Mutations in a minibinder against a Robiginitomaculum RNA-binding protein

The binder covers a patch of β-strands and adjoining loops on an RNA-binding protein from Robiginitomaculum sp. This surface combines exposed hydrophobic side chains with a cluster of arginine and lysine, and the 63-residue helical minibinder meets it mainly through helices 1 and 3. All structures here are models, and every effect on binding comes from a calculation rather than a measurement.

Target sequence: MSEAEGSLRLDLWLYRTRFFKTRTLATAFAAKGKVRISRFGAVRRAKNGAAHVQADDVLTFAQKQRITMIKVLAMPERRGPATEAGQCYEPVEEKHV

Starting binder sequence: QSYYEGLLVFARFLRESKSPEEAFERFQRFLEEAAREGRSPSEYNLSAEELADFEEIMKEAAQ

In the starting model, binder helix 1 runs across target V43, S38, V58, T60, M69 and I67. Helix 3 also reaches I67 and presents acidic side chains to target R36 and R45. Each mutant is built from and compared with the template, the best design up to that point, which is initially the starting binder. All mutations are in the binder.

I57E, in helix 3, is computed to be strongly unfavorable. In the template, I57 rests against target I67 and the side chain of R36, whereas the mutant cannot be placed on the target with confidence. A glutamate might seem a natural partner for arginine, but it probably removes hydrophobic cover from I67 and leaves a charge partly buried.

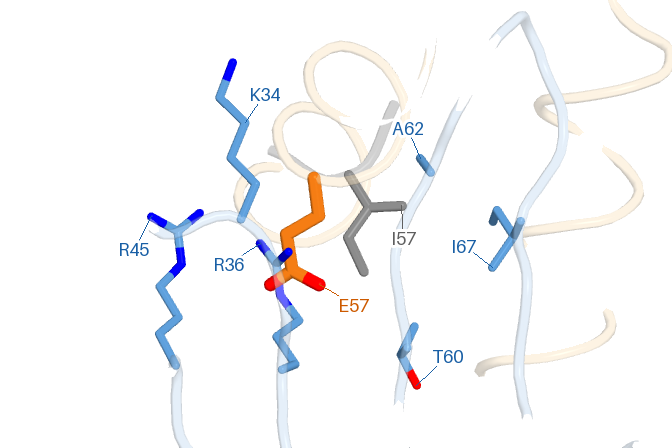
I57E overlaid on the template's pose near target R36, R45 and I67, with the old side chain in gray, the new one in orange and target residues in blue. These views use one predicted model apiece and draw its polar contacts as dashes; the text goes by what most predictions agree on, which may be fewer bonds.

L7E, in helix 1, is also computed to be highly unfavorable. The leucine lies against target T60 and M69, and with glutamate there is no reliable model of the complex. Neither neighbor offers a positive charge, so the carboxylate would likely shed water with little compensation.

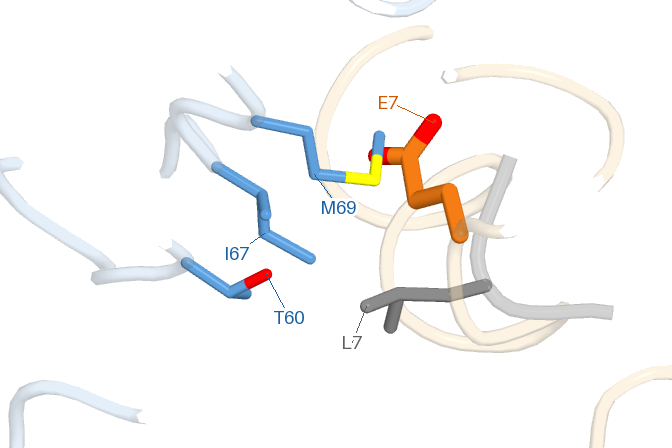
L7E overlaid on the template's pose, with target T60, I67 and M69.

For Q1M/L7F, the computed effect is very unfavorable. The template's N-terminal Q1 touches target G41 and L7 meets T60 and M69, but the mutant's placement is uncertain. Phenylalanine keeps position 7 hydrophobic, so its bulk may be the difficulty, although Q1M could also contribute.

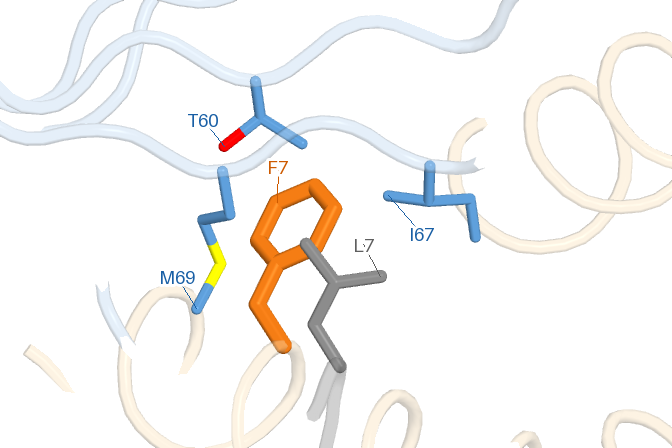
L7F with target T60, I67 and M69.

E60F, in helix 3, is computed to be unfavorable by a wide margin. E60 lies along target K34 and forms salt bridges with R36 and R45. A phenyl ring cannot make these bridges, and no dependable binding mode emerges. This basic patch appears to need an acidic partner.

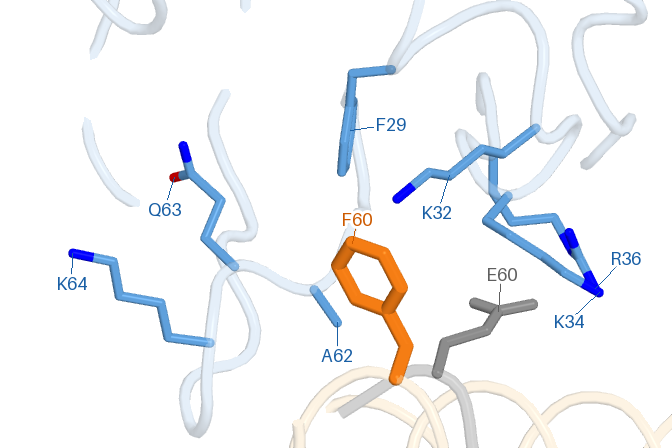
E60F with surrounding target residues, including F29, K34, R36 and K64.

The double mutant Y3W/D53N is computed to be strongly unfavorable. In helix 1, W3 keeps the tyrosine's contact with target V43 and extends to R36, while binder Y4 gains a hydrogen bond to target S38. In helix 3, D53 had a salt bridge with R36, but the neutral N53 only grazes R36 and R45. The lost charge pair is a plausible cause, though this mutant does not separate the two mutations.

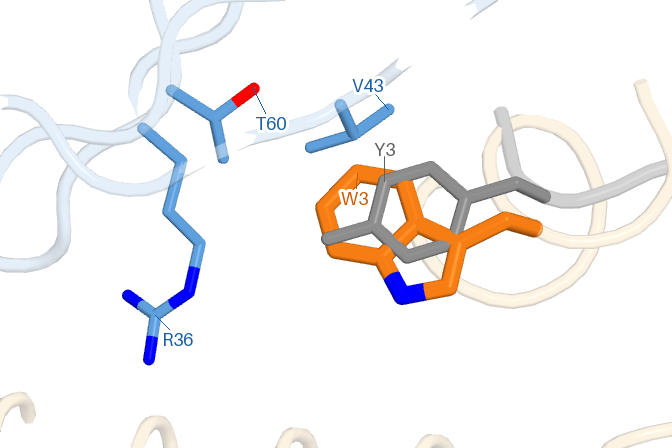
Y3W with target R36, V43 and T60.

K18S/S19T, in the loop after helix 1, is computed to be essentially neutral. Both positions have only glancing contact with target Q65, before and after mutation, which is consistent with the small effect. A hydrogen bond from binder Y4 to target S38 appears again without an evident benefit, and the template is unchanged.

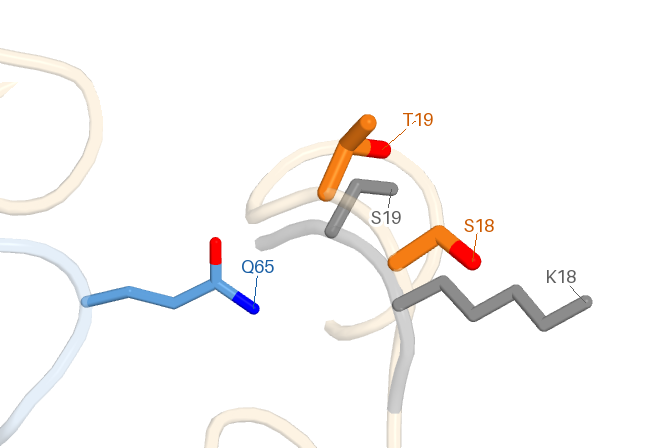
K18S and S19T beside target Q65.

Combining L14F with E60F is computed to be highly unfavorable. L14, near the end of helix 1, sits against target Q65, R66 and I67 and hydrogen-bonds to Q65 through its backbone, while E60 pairs with R36 and R45. The mutant has no well-defined position on the target. Because E60F alone has a similar outcome, little can be inferred about L14F.

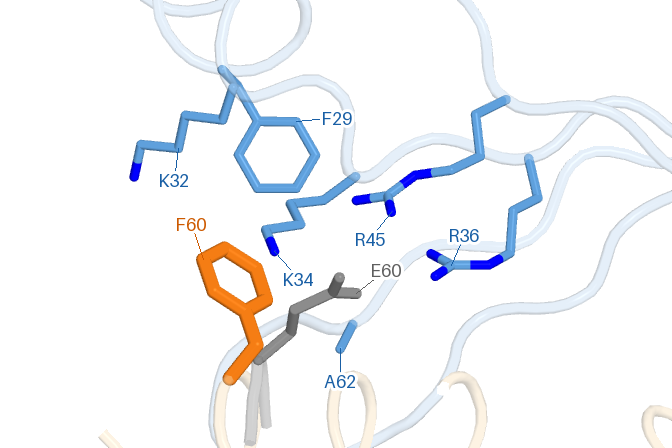
E60F with nearby target residues, including K34, R36 and R45.

L14Y/E60D is likewise computed to be very unfavorable. Y14 retains the leucine's contacts with target Q65, R66 and I67. The shorter D60 bridges to target K34 instead of R36 and R45, and binder D53 and E56 form new salt bridges, both with R45 and E56 also with K34. Meanwhile, the binder loses hydrogen bonds from the S17 backbone to Q65 and from its Q63 to K34, and D53 no longer nestles against R36. New charge pairs apparently do not make up for the original arrangement, but either mutation could be responsible.

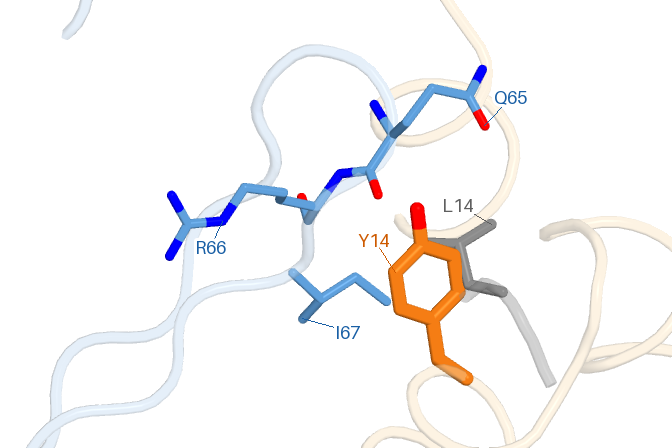
L14Y with target Q65, R66 and I67.

At the end of helix 1, R15Y is computed to be strongly unfavorable. R15 only brushes target R66 in the template, yet the tyrosine mutant yields no trustworthy complex. That marginal contact does not explain so large an effect.

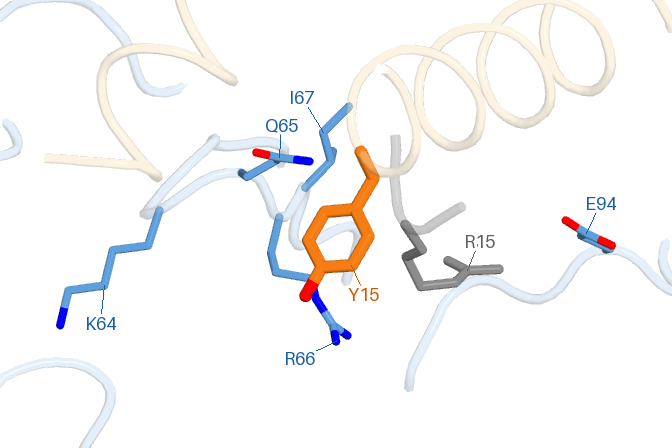
R15Y overlaid on the template's pose, with target K64, Q65, R66, I67 and E94.

F10Y/P20I has a large unfavorable computed effect. F10 in helix 1 contacts target I67, and P20 at the start of helix 2 contacts Q65, whereas the mutant's binding mode is unresolved. The added hydroxyl may suit the hydrophobic surroundings poorly, or the loss of proline may alter the turn into helix 2. The pairing leaves both possibilities open.

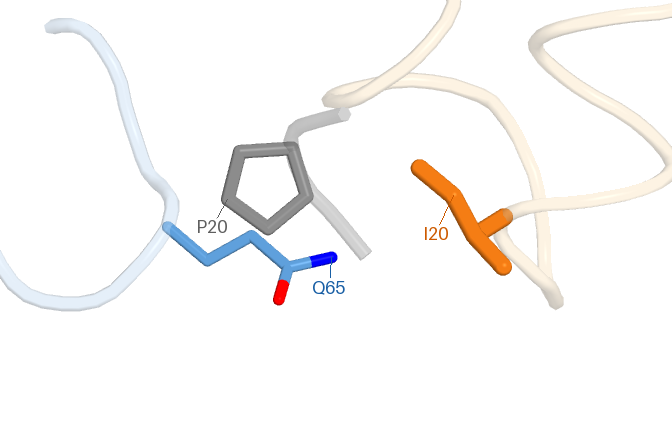
P20I overlaid on the template's pose beside target Q65.

Y4L, in helix 1, is computed to be favorable. Like the tyrosine, L4 contacts target S38 and V58, and it also reaches M69. Further along the helix, binder R12 now meets target E94. A branched aliphatic side chain probably fits the V58 and M69 surface better than a flat ring with a polar tip. This mutant becomes the template.

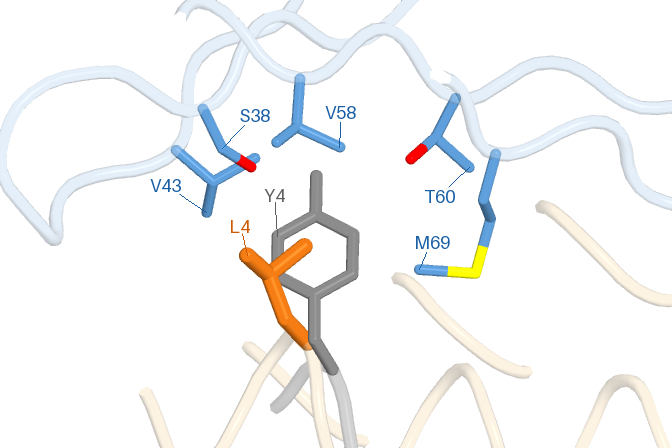
Y4L with target S38, V43, V58, T60 and M69.

On this background, L7A/F10L is computed to be favorable. A7 keeps the contact with target M69 but gives up T60, and L10 takes the phenylalanine's place against I67. Both side chains shrink while staying nonpolar, which may let helix 1 settle more comfortably on the strands. That reading fits the earlier mutants with glutamate or phenylalanine at position 7, although neither mutation can be credited separately. Both are carried forward, making Y4L/L7A/F10L the template.

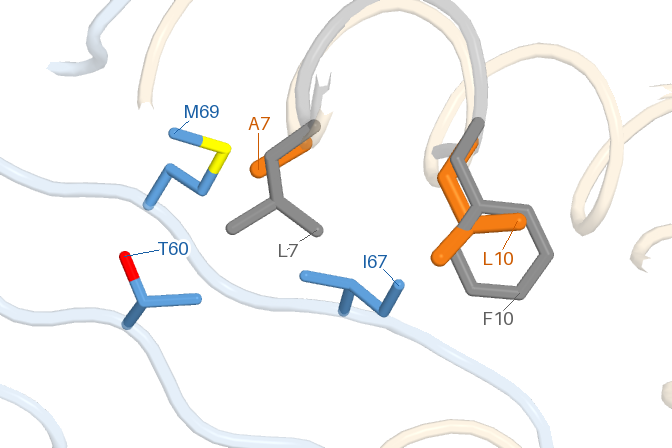
L7A and F10L with target T60, I67 and M69.

Q1N makes no appreciable computed difference. Where Q1 simply touches target G41, N1 forms a hydrogen bond with its backbone. A bond at an exposed chain end probably gains little over bonding to water, and Q1 is retained.

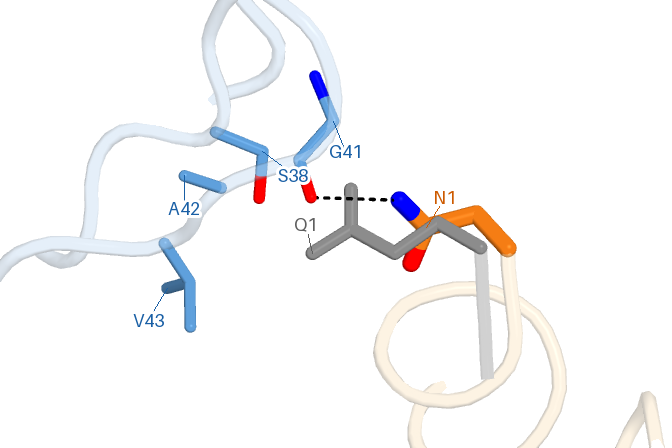
Q1N with target S38, G41, A42 and V43.

L14I/E60F is computed to be heavily unfavorable. The template has L14 against target Q65, R66 and I67 and E60 bridging to R36 and R45, while the mutant cannot be positioned reliably. E60F fares as poorly here as on the starting binder, so any effect of the isoleucine is masked.

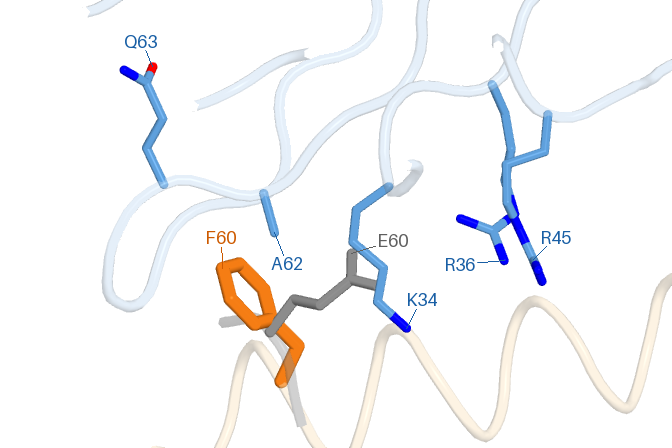
E60F with target K34, R36, R45, A62 and Q63.

For A7Q/L14F, the computed result is again very unfavorable. A7 contacts target M69 and L14 spans Q65 to I67 in the template, but the mutant gives no convincing complex. A longer, polar side chain at position 7 would conflict with the apparent preference for a small nonpolar one. Phenylalanine may also crowd position 14, and the two effects cannot be distinguished.

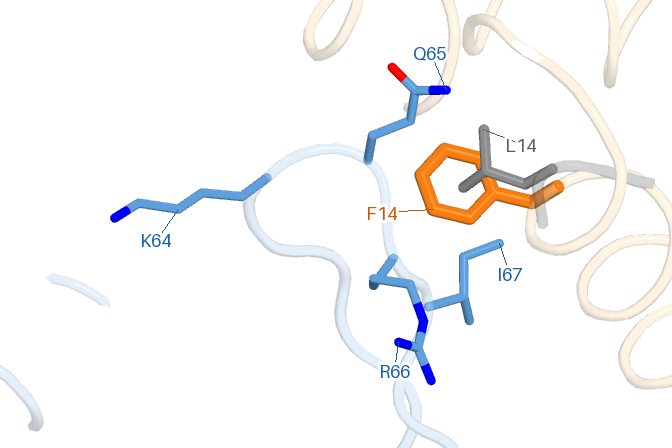
L14F overlaid on the template's pose, with target K64, Q65, R66 and I67.

Y3W on its own is computed to be about neutral. W3 keeps target V43 and adds R36 and T60, while binder L4 loses its contact with M69, so gains and losses may cancel. The result points to D53N as the likelier liability in Y3W/D53N, with the caveat that the templates differ. Y3 stays in the template.

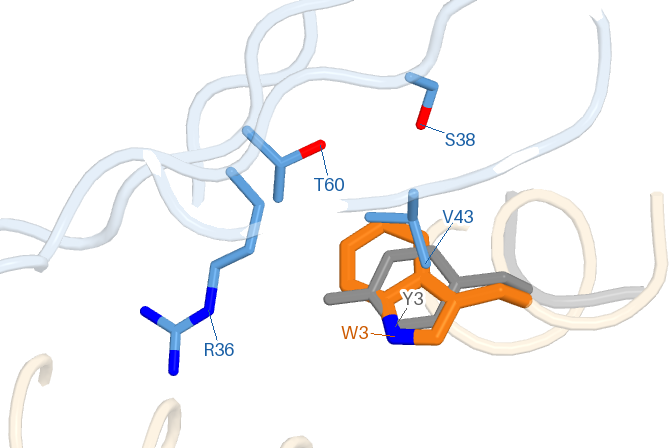
Y3W with target R36, S38, V43 and T60.

K18Q, in the loop after helix 1, is computed to be strongly unfavorable. K18 makes only slight contact with target Q65, yet the mutant's placement is doubtful. The contacts offer no explanation, and since K18S/S19T was tolerated on the starting binder, a simple need for positive charge is not supported.

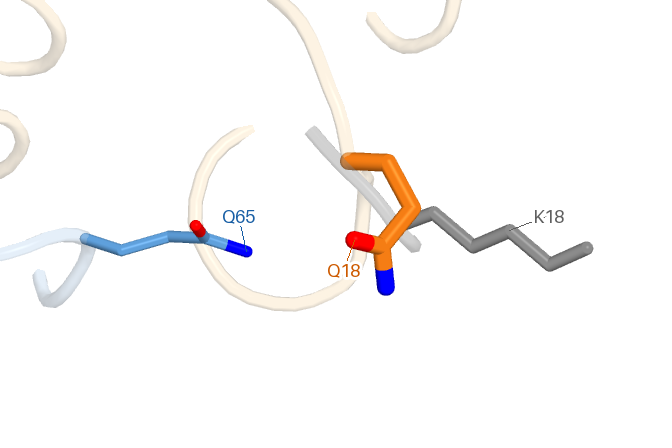
K18Q overlaid on the template's pose beside target Q65.

The best design overall is Y4L/L7A/F10L. It is computed to be much more favorable than the starting binder, and its interface is modelled with confidence.

Final binder sequence: QSYLEGALVLARFLRESKSPEEAFERFQRFLEEAAREGRSPSEYNLSAEELADFEEIMKEAAQ

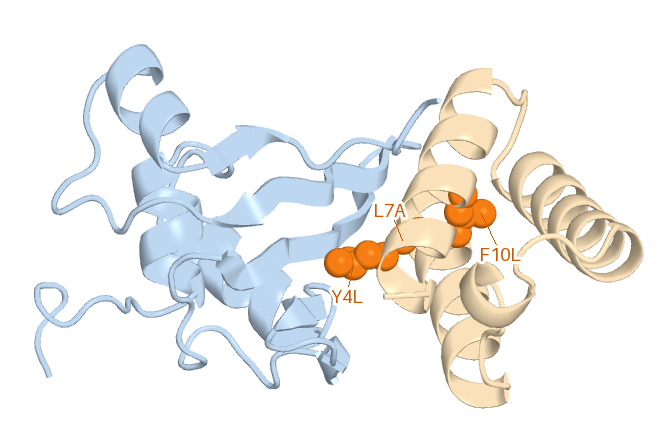
The final complex, with the target in pale blue, the binder in pale orange and the side chains that differ from the start as orange spheres.

The predictions favor a binder that lays modestly sized nonpolar side chains on the target's strands. In helix 1, this means leucine at position 4 against target S38, V58 and M69, and the combination of alanine at 7 against M69 with leucine at 10 against I67. Binder A11, L14, I57 and M58 complete the cover over I67, with position 57 favoring isoleucine over an acid. Binder L8 reaches target M69 and the V92 to E94 loop, where R12 forms a salt bridge with E94, though neither position was varied. On helix 3, the predictions favor glutamate at 60, paired with target R36 and R45, and probably aspartate at 53, paired with R36.

The substitutions predicted to be worth avoiding are an acid at 7 or 57, phenylalanine at 60 and, on evidence from double mutants only, bulky or polar residues at 7. Keeping L14 is the cautious choice, since every mutant that replaces it is computed to be unfavorable but also carries a second mutation. R15Y and K18Q are disfavored for reasons the contacts do not reveal, while extra contacts from positions 1 and 3 bring no predicted gain.